# Mutating a nanobody against a bacterial carrier domain

The surface covered by the nanobody was largely helical, with exposed hydrophobic side chains lying among charged ones and loops along its edge. It belonged to a carrier domain-containing protein from Acidobacteriaceae.

Target sequence: MGLDTVEIILRTEETFAIDLPDSDCAQVRTVGDLYRLVLEKLSLPYQPATETEAIPTAHNRSRLRTVTPFDFTTPDVWLTLKALIIDQLQVKDSEVHEQATFIHDLGCD

Starting nanobody (VHH): EVQLVESGGGLVQAGGSLRLSCVASGIGASTKFMAWYRQPPGNERDWVATIVGETLAYADSVKGRFTVSRDNAKNTLYLQMNSLEPEDTATYYCWDLIKMIWGQGTLVTVSS

Co-folded model of the target and the binder:
Amino acid sequence: MGLDTVEIILRTEETFAIDLPDSDCAQVRTVGDLYRLVLEKLSLPYQPATETEAIPTAHNRSRLRTVTPFDFTTPDVWLTLKALIIDQLQVKDSEVHEQATFIHDLGCD
Amino acid sequence: EVQLVESGGGLVQAGGSLRLSCVASGIGASTKFMAWYRQPPGNERDWVATIVGETLAYADSVKGRFTVSRDNAKNTLYLQMNSLEPEDTATYYCWDLIKMIWGQGTLVTVSS
């Protein structure tokens, strides 16, 4: 895992107030892999990144969410991850989609 | 060091319009990765809209009525709210996705 990938993981943990241990991250190759992992950790339903409608869910508020003042929705997760990736890797908006690989498509070392 | 200040809230009748502003100031201030949220009285904050670079997304409840825009020269994010309904009554906040900071909020009250 390159330095950019490690930094993306650390920023993801901070932003969503979740733990992403190495065992969970070992299979993360695409932006979609990270997106689904974050949704799993937040107990949010998956929906394709092209959808923007929030899916109503039971509240999954937890004491572990003290870093952020609100619950995320699935569109929030996608758009926030996209912003982190663009900011870290300086790639174009259009290059960030679920099938994009960090190494080959986004040039992550 | 970065501050977000919302303005433009107020009392409006149903069917009316308001434009909210969020001014980002301080060293490193940017409106490139921003969102609008709202908190109805007695409820949790709800996502309204997000702008990431040139990508815009809206909650289904506001699509077609609300529009996000920005003026990069002024470091200002806008939320144009049309066809307002009493259910839109809330304190509206802007959020910086990267710096993880909120503004102080601006209250919108929509009367029937």
């Amino acid at each position: 895992m390159g330095l950019d990938t490690v930094e993306i993981i650390l920023r993801t943990e901070e932003t969503f107030a979740i733990d992403l241990p190495d065992s969970d991250c070992a299979q993360v190759r695409t932006v979609g892999d990270l997106y689904r992992l974050v949704l799993e950790k937040l107990s949010l339903p998956y929906q394709p990144a092209t959808e923007t409608e929030a899916i109503p869910t039971a509240h999954n508020r937890s004491r572990l969410r003290t870093v952020t003042p609100f619950d995320f929705t699935t569109p929030d997760v996608w758009l926030t991850l996209k912003a982190l990736i663009i900011d870290q890797l300086q790639v174009k908006d259009s290059e960030v989609h679920e099938q994009a690989t960090f190494i080959h498509d986004l040039g992550c070392d | 060091e970065v501050q977000l200040v919302e303005s433009g809230g107020g009392l409006v009748q149903a069917g009316g319009s308001l434009r909210l502003s969020c001014v980002a100031s301080g060293i490193g201030a940017s409106t490139k990765f921003m969102a609008w949220y709202r908190q109805p009285p007695g409820n949790e904050r709800d996502w309204v809209a997000t702008i990431v670079g040139e990508t815009l997304a809206y909650a289904d409840s506001v699509k077609g009525r609300f529009t996000v825009s920005r003026d990069n020269a002024k470091n200002t994010l806008y939320l144009q709210m049309n066809s307002l309904e009493p259910e839109d009554t809330a304190t509206y906040y802007c959020w910086d996705l990267i710096k993880m900071i909120w503004g102080q909020g601006t209250l919108v009250t929509v009367s029937s």

All structures and binding changes described here came from computational prediction, not from measurement. Residues are numbered sequentially along each chain, not by an antibody scheme.

In the starting model, the nanobody's three binding loops (CDR1 to CDR3) gathered around the target helix bearing Leu79, Ala83 and Asp87, while its framework lay against target Phe70 and Asp76. Each step mutated the nanobody and was compared with the reference, the best design up to that point.

## Step 1: Ala57→Val + Ile98→Leu

Predicted affinity was lower with Ala57→Val + Ile98→Leu. In the reference, Ala57 of CDR2 only grazed target Thr52 and Leu79, while Ile98 of CDR3 packed against target Ala83, Leu84 and Asp87. Both mutations preserved hydrophobic character, but the variant could not be placed reliably, leaving the loss unexplained.

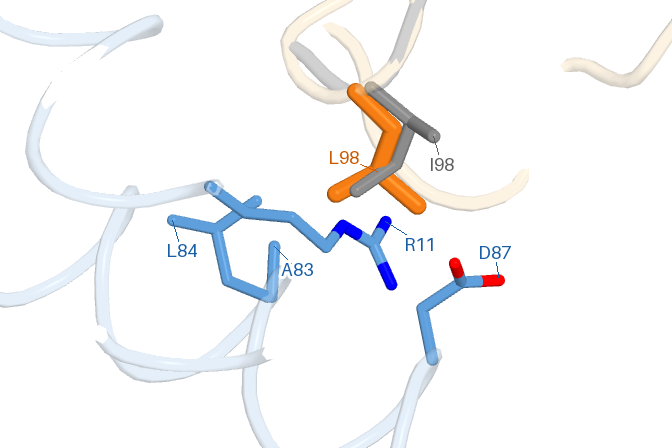
Ile98→Leu overlaid on the reference pose near target Ala83, Leu84 and Asp87, with the old side chain gray, the new one orange and target residues blue. In every panel, a dashed line is a polar contact in that particular model; the text goes by what most predictions agree on, which may be fewer bonds.

## Step 2: Phe33→Leu + Thr50→Ile

Phe33→Leu + Thr50→Ile was predicted to impair binding. Phe33 of CDR1 had rested on target Ala83, Ile86 and Asp87, and Thr50 of CDR2 on target Leu79. Leucine lacks the ring's broad face, and isoleucine trades a hydroxyl for extra bulk. Either might have disturbed the fit, but no dependable pose emerged.

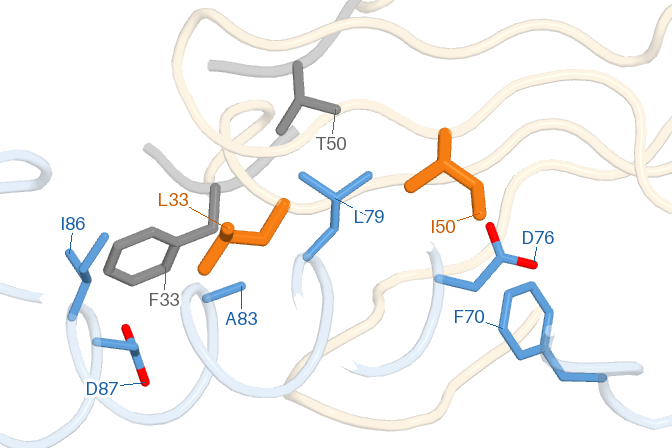
Phe33→Leu + Thr50→Ile beside target Leu79, Ala83, Ile86 and Asp87.

## Step 3: Thr55→Ile + Ala57→Pro

The CDR2 pair Thr55→Ile + Ala57→Pro gave a predicted loss. Thr55 had hydrogen-bonded to target Lys82, which an isoleucine side chain cannot do, and proline restricts the backbone. With the variant's position uncertain, neither effect could be singled out.

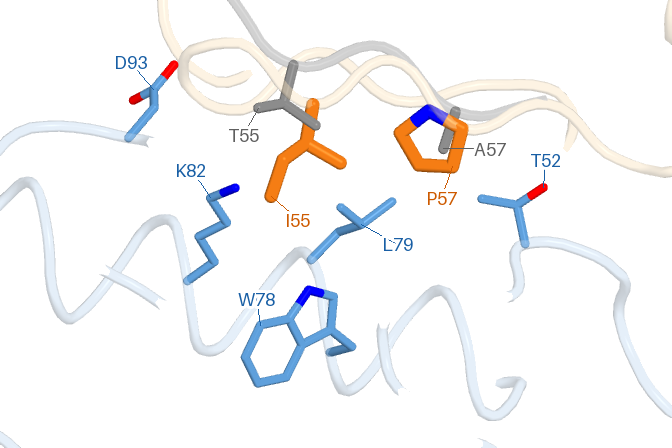
Thr55→Ile + Ala57→Pro overlaid on the reference pose near target Thr52, Leu79 and Lys82.

## Step 4: Thr55→Lys

Thr55→Lys left predicted affinity about the same. It put a long, positive side chain in place of the hydrogen-bond partner of target Lys82. No trustworthy pose showed how this was accommodated, but the threonine appeared dispensable in this background. The reference was retained.

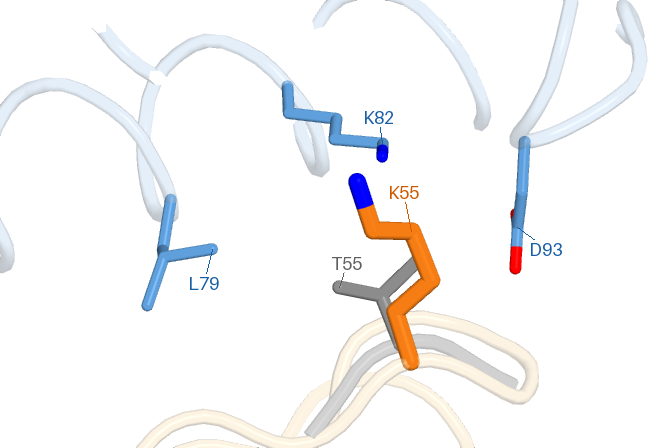
Thr55→Lys overlaid on the reference pose near target Leu79, Lys82 and Asp93.

## Step 5: Met100→Thr

With Met100→Thr, predicted affinity fell. The CDR3 methionine had reached target Glu14 and Thr15, away from the central helix. Threonine is shorter and branches close to the backbone, so it may not have spanned the gap, although its contacts could not be established.

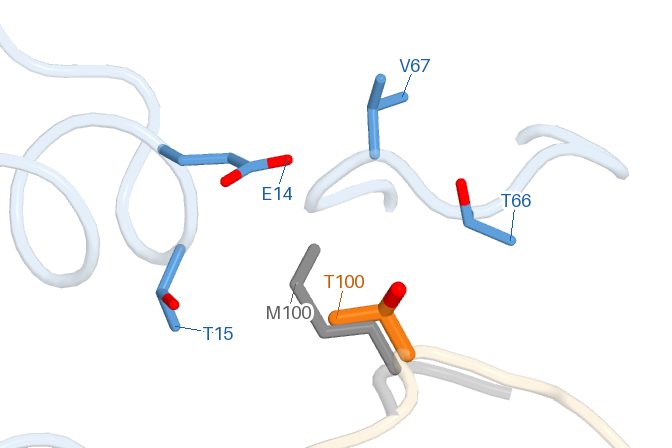
Met100→Thr near target Glu14 and Thr15.

## Step 6: Ile98→Arg + Met100→Phe

A predicted loss followed Ile98→Arg + Met100→Phe. Arginine might have paired with target Asp87, but it also brought charge to a position that had packed on target Ala83 and Leu84. Phenylalanine replaced a flexible chain with a rigid ring. The modelled arrangement was too uncertain to separate these effects.

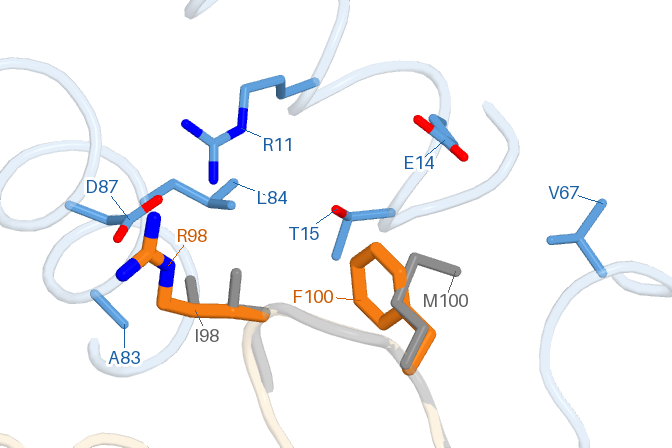
Ile98→Arg + Met100→Phe overlaid on the reference pose near target Glu14, Thr15, Leu84 and Asp87.

## Step 7: Leu97→Phe

Leu97→Phe lowered predicted affinity. Leu97 of CDR3 had packed against target Thr80, and the larger ring may have lacked room beside the helix. The variant had no convincing pose to confirm this. The starting design remained the reference.

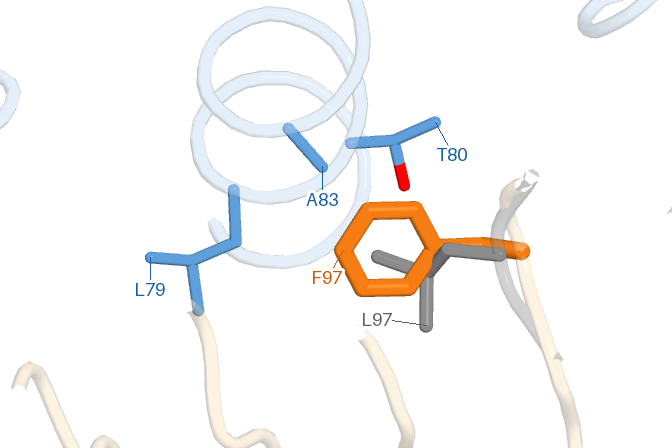
Leu97→Phe overlaid on the reference pose near target Leu79, Thr80 and Ala83.

## Step 8: Gly28→Thr + Gly53→Asp

Gly28→Thr + Gly53→Asp was predicted to improve binding and became the reference. Position 28 in CDR1 made no steady target contact before or after. In CDR2, Gly53 had only brushed target Asp93, whereas Asp53 packed against it despite their shared negative charge. The pose shifted, and binder Thr55 now hydrogen-bonded to target Asp93 as well as Lys82.

Replacing glycines can stiffen loops, which, with the added contacts, may have outweighed the repulsion. Neither mutation was tested alone.

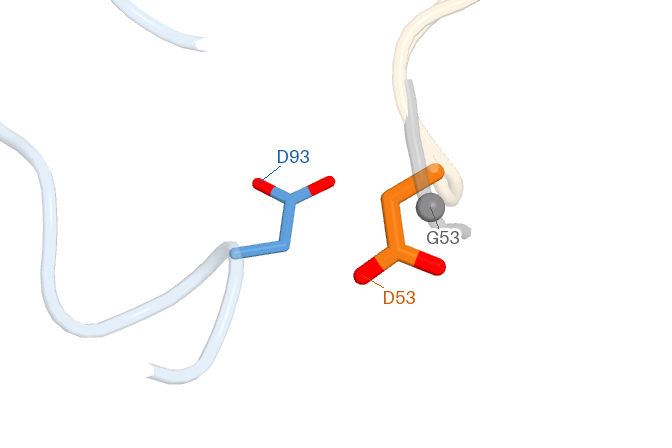
Gly53→Asp beside target Asp93.

## Step 9: Thr55→Tyr + Leu97→Ile

Predicted affinity was far lower for Thr55→Tyr + Leu97→Ile. Tyrosine holds its hydroxyl much farther out than threonine, so it probably could not reproduce the bonds to target Lys82 and Asp93. Isoleucine moved the branch point of the side chain facing target Thr80. Without a credible pose, the responsibility could not be divided.

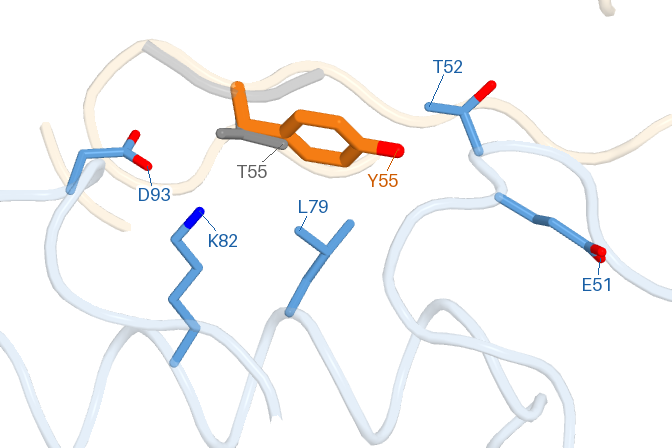
Thr55→Tyr overlaid on the reference pose near target Leu79, Lys82 and Asp93.

## Step 10: Phe33→Ile

Phe33→Ile produced a large predicted loss. The variant found no well-defined position on the target, but this single mutation isolated the ring that had covered target Ala83, Ile86 and Asp87. Hydrophobicity alone was apparently insufficient: a flat ring can lie over a small alanine and reach its neighbours in a way that a branched chain may not.

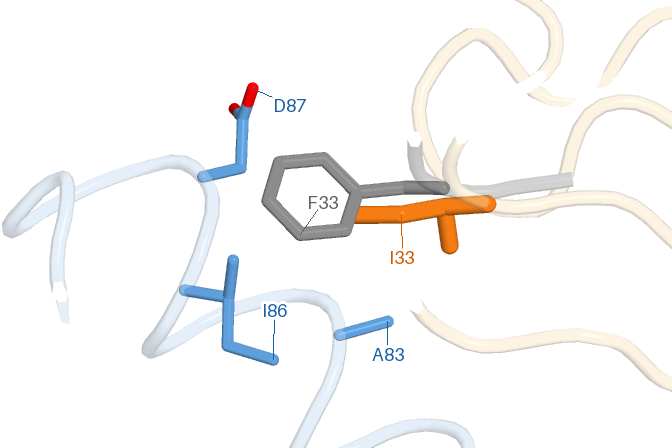
Phe33→Ile beside target Ala83, Ile86 and Asp87.

## Step 11: Asp53→Arg + Ala57→Val

Asp53→Arg + Ala57→Val was predicted to impair binding severely. Arginine removed the like-charge pairing with target Asp93, which looks favorable on paper, but it is much longer and the target also carries Lys92 there. Valine enlarged a side chain that by now packed on target Leu79. The cause stayed unresolved because the variant could not be positioned with confidence.

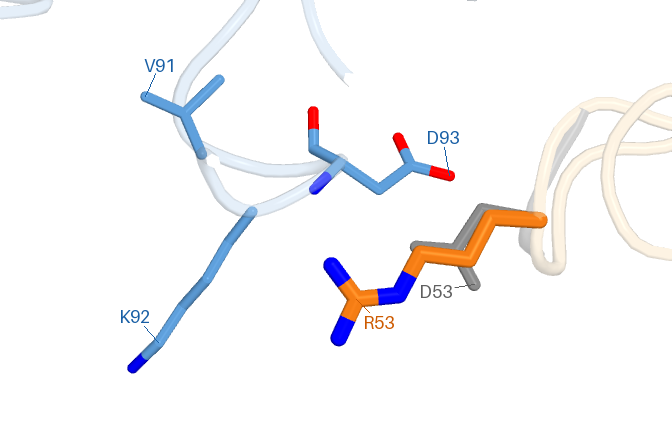
Asp53→Arg overlaid on the reference pose near target Val91, Lys92 and Asp93.

## Step 12: Met100→Gln

Predicted affinity was higher with Met100→Gln, which was carried forward. Both residues packed on target Thr15, so the contacts did not clearly explain the gain. Glutamine keeps roughly methionine's reach, unlike the threonine of step 5, and its amide may have suited this polar edge better.

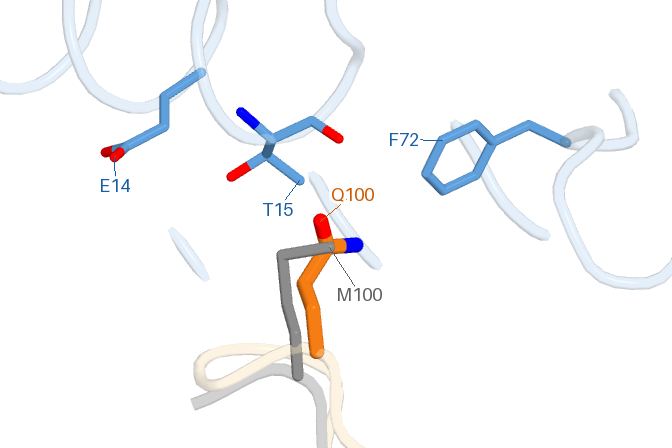
Met100→Gln near target Glu14, Thr15 and Phe72.

## Step 13: Ala57→Val + Ile98→Leu

Ala57→Val + Ile98→Leu gave a predicted gain and became the new reference. Val57 kept alanine's contact with target Leu79 while offering more nonpolar surface. Ile98 had by this stage packed only on target Ala83 and Leu84, and Leu98 reached Asp87 as well. Elsewhere, binder Tyr37 lost its hydrogen bond to target Asp76, and binder Gln100 stopped packing on target Thr15.

The same pair had lowered predicted affinity in step 1. Its value therefore depended on the intervening mutations, perhaps because the shifted pose presented these side chains differently.

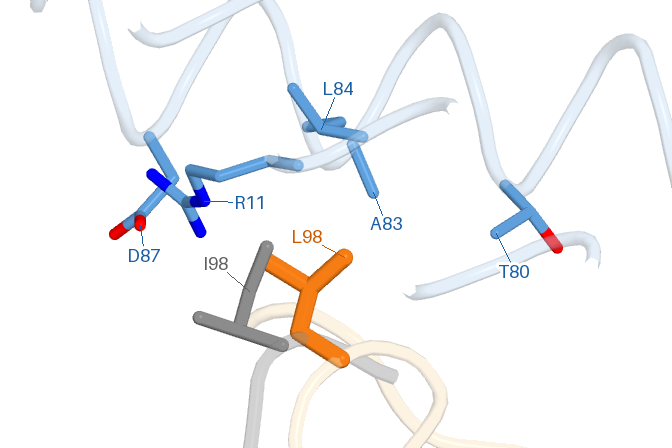
Ile98→Leu beside target Ala83, Leu84 and Asp87.

## Step 14: Phe33→Leu + Leu97→Gly

Predicted affinity dropped steeply with Phe33→Leu + Leu97→Gly. The ring over target Ala83, Ile86 and Asp87 was again removed, along with a leucine that now only skimmed target Leu79, Thr80 and Ala83. No reliable complex was obtained. The result agreed with step 10, although glycine may also have loosened CDR3.

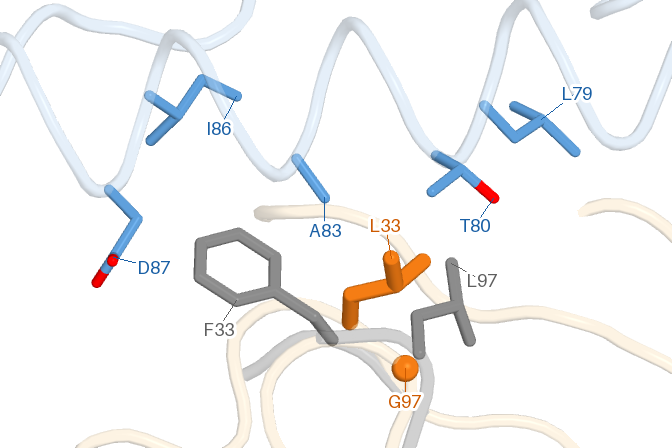
Phe33→Leu + Leu97→Gly overlaid on the reference pose near target Thr80, Ala83, Ile86 and Asp87.

## Step 15: Asp53→Glu + Val57→Ala

Asp53→Glu + Val57→Ala brought a large predicted loss. Binder Asp53 had hydrogen-bonded to the backbone of target Asp93. In a shifted pose, the longer Glu53 packed on target Ile86 and Asp93 but lacked that bond. Binder Ala57 touched target Thr52 instead of Leu79. Either the missing bond or the reduced cover of Leu79 could have contributed.

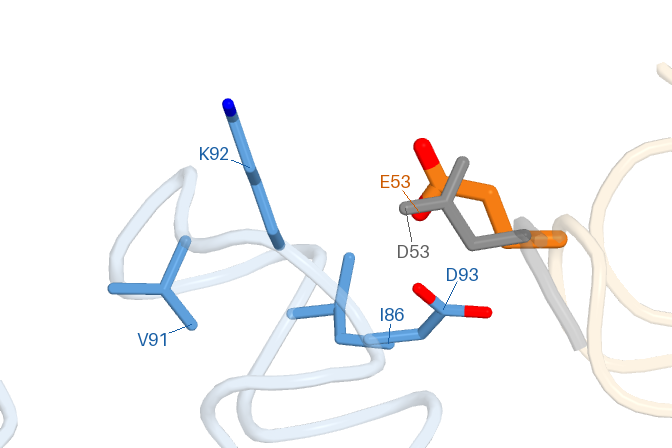
Asp53→Glu near target Ile86, Lys92 and Asp93.

## Step 16: Phe33→Tyr + Asp53→Glu

For Phe33→Tyr + Asp53→Glu, predicted affinity was much lower. Tyrosine kept the ring but added a hydroxyl near the target's Ala83 and Ile86, while glutamate again lengthened the side chain bonded to target Asp93. The placement was uncertain. Glutamate's presence in two large predicted losses cast suspicion on it, so tyrosine could not be judged separately.

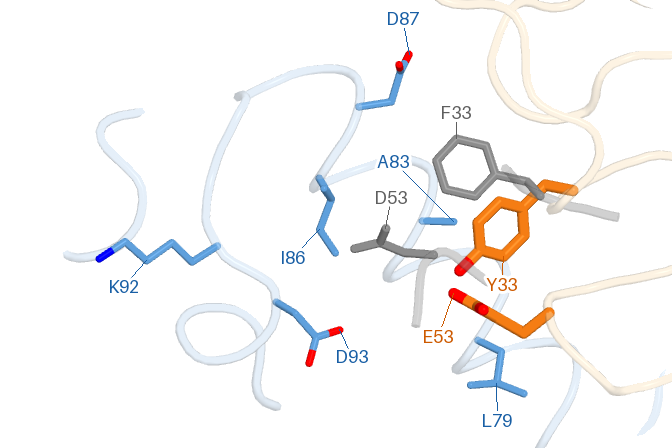
Phe33→Tyr + Asp53→Glu overlaid on the reference pose near target Ala83, Ile86, Asp87 and Asp93.

## Step 17: Val52→Trp + Thr55→Lys

Val52→Trp + Thr55→Lys was predicted to impair binding. Trp52 kept valine's contacts with target Leu79, Lys82 and Ala83 and added target Ile55. Binder Lys55 also packed on target Ile55, but lost threonine's contact with target Glu53 and its hydrogen bonds to target Lys82 and Asp93.

As the pose shifted, binder Leu97 gained packing on target Thr80, but binder Phe33 left target Asp87 and binder Asp53 left target Asp93. The new packing apparently did not repay these losses. Lysine had been neutral in step 4, before Thr55 bonded to target Asp93.

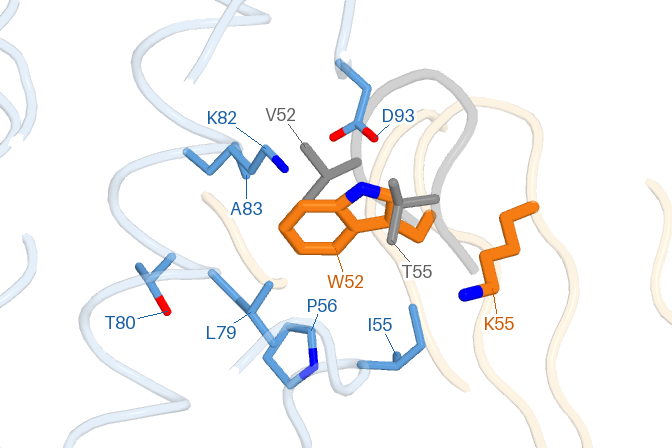
Val52→Trp + Thr55→Lys near target Ile55, Leu79, Lys82, Ala83 and Asp93.

## The resulting design

The best design was the reference from step 13, carrying Gly28→Thr + Gly53→Asp + Ala57→Val + Ile98→Leu + Met100→Gln. Its predicted affinity was far higher than that of the start, and its interface was modelled with moderate confidence.

Final nanobody: EVQLVESGGGLVQAGGSLRLSCVASGITASTKFMAWYRQPPGNERDWVATIVDETLVYADSVKGRFTVSRDNAKNTLYLQMNSLEPEDTATYYCWDLLKQIWGQGTLVTVSS

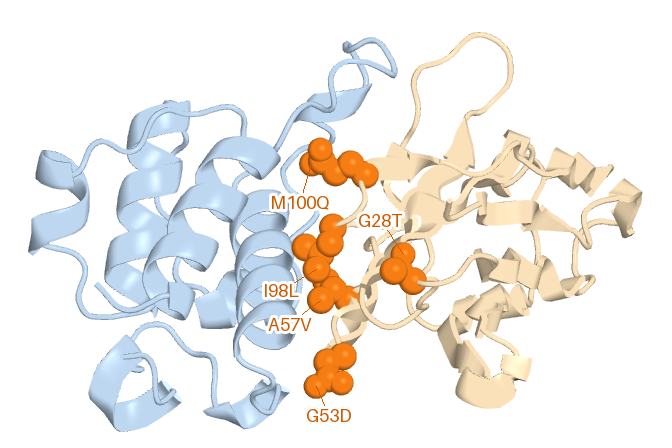
The whole final complex, with the target pale blue, the nanobody pale orange and the side chains that differ from the start as orange spheres.

## What the target asks of a binder

The predictions favored close hydrophobic cover of the target helix from Leu79 to Asp87. Binder Phe33 lay over Ala83 and Ile86, with the best-supported preference for its ring. Compact Thr50, Val52 and Val57 surrounded target Leu79, and Leu98 covered target Leu84, although Val57 and Leu98 helped only as a pair tested in the later background. Aromatic binder residues Tyr37, Trp95 and Trp102 packed on target Phe70 but were never varied.

At the edges, the predictions favored polar groups of the right length. Binder Asp53, Thr55 and the backbone of Glu54 hydrogen-bonded to target Asp93, and Thr55 also engaged target Lys82. Binder Gln100 bonded to the backbone of target Thr15 in the final model.

Single mutations argued against isoleucine at binder position 33, phenylalanine at 97 and threonine at 100. Paired mutations suggested, less firmly, avoiding longer side chains at 53 and bulkier ones at 52 and 55 once CDR2 had formed its hydrogen bonds with target Asp93.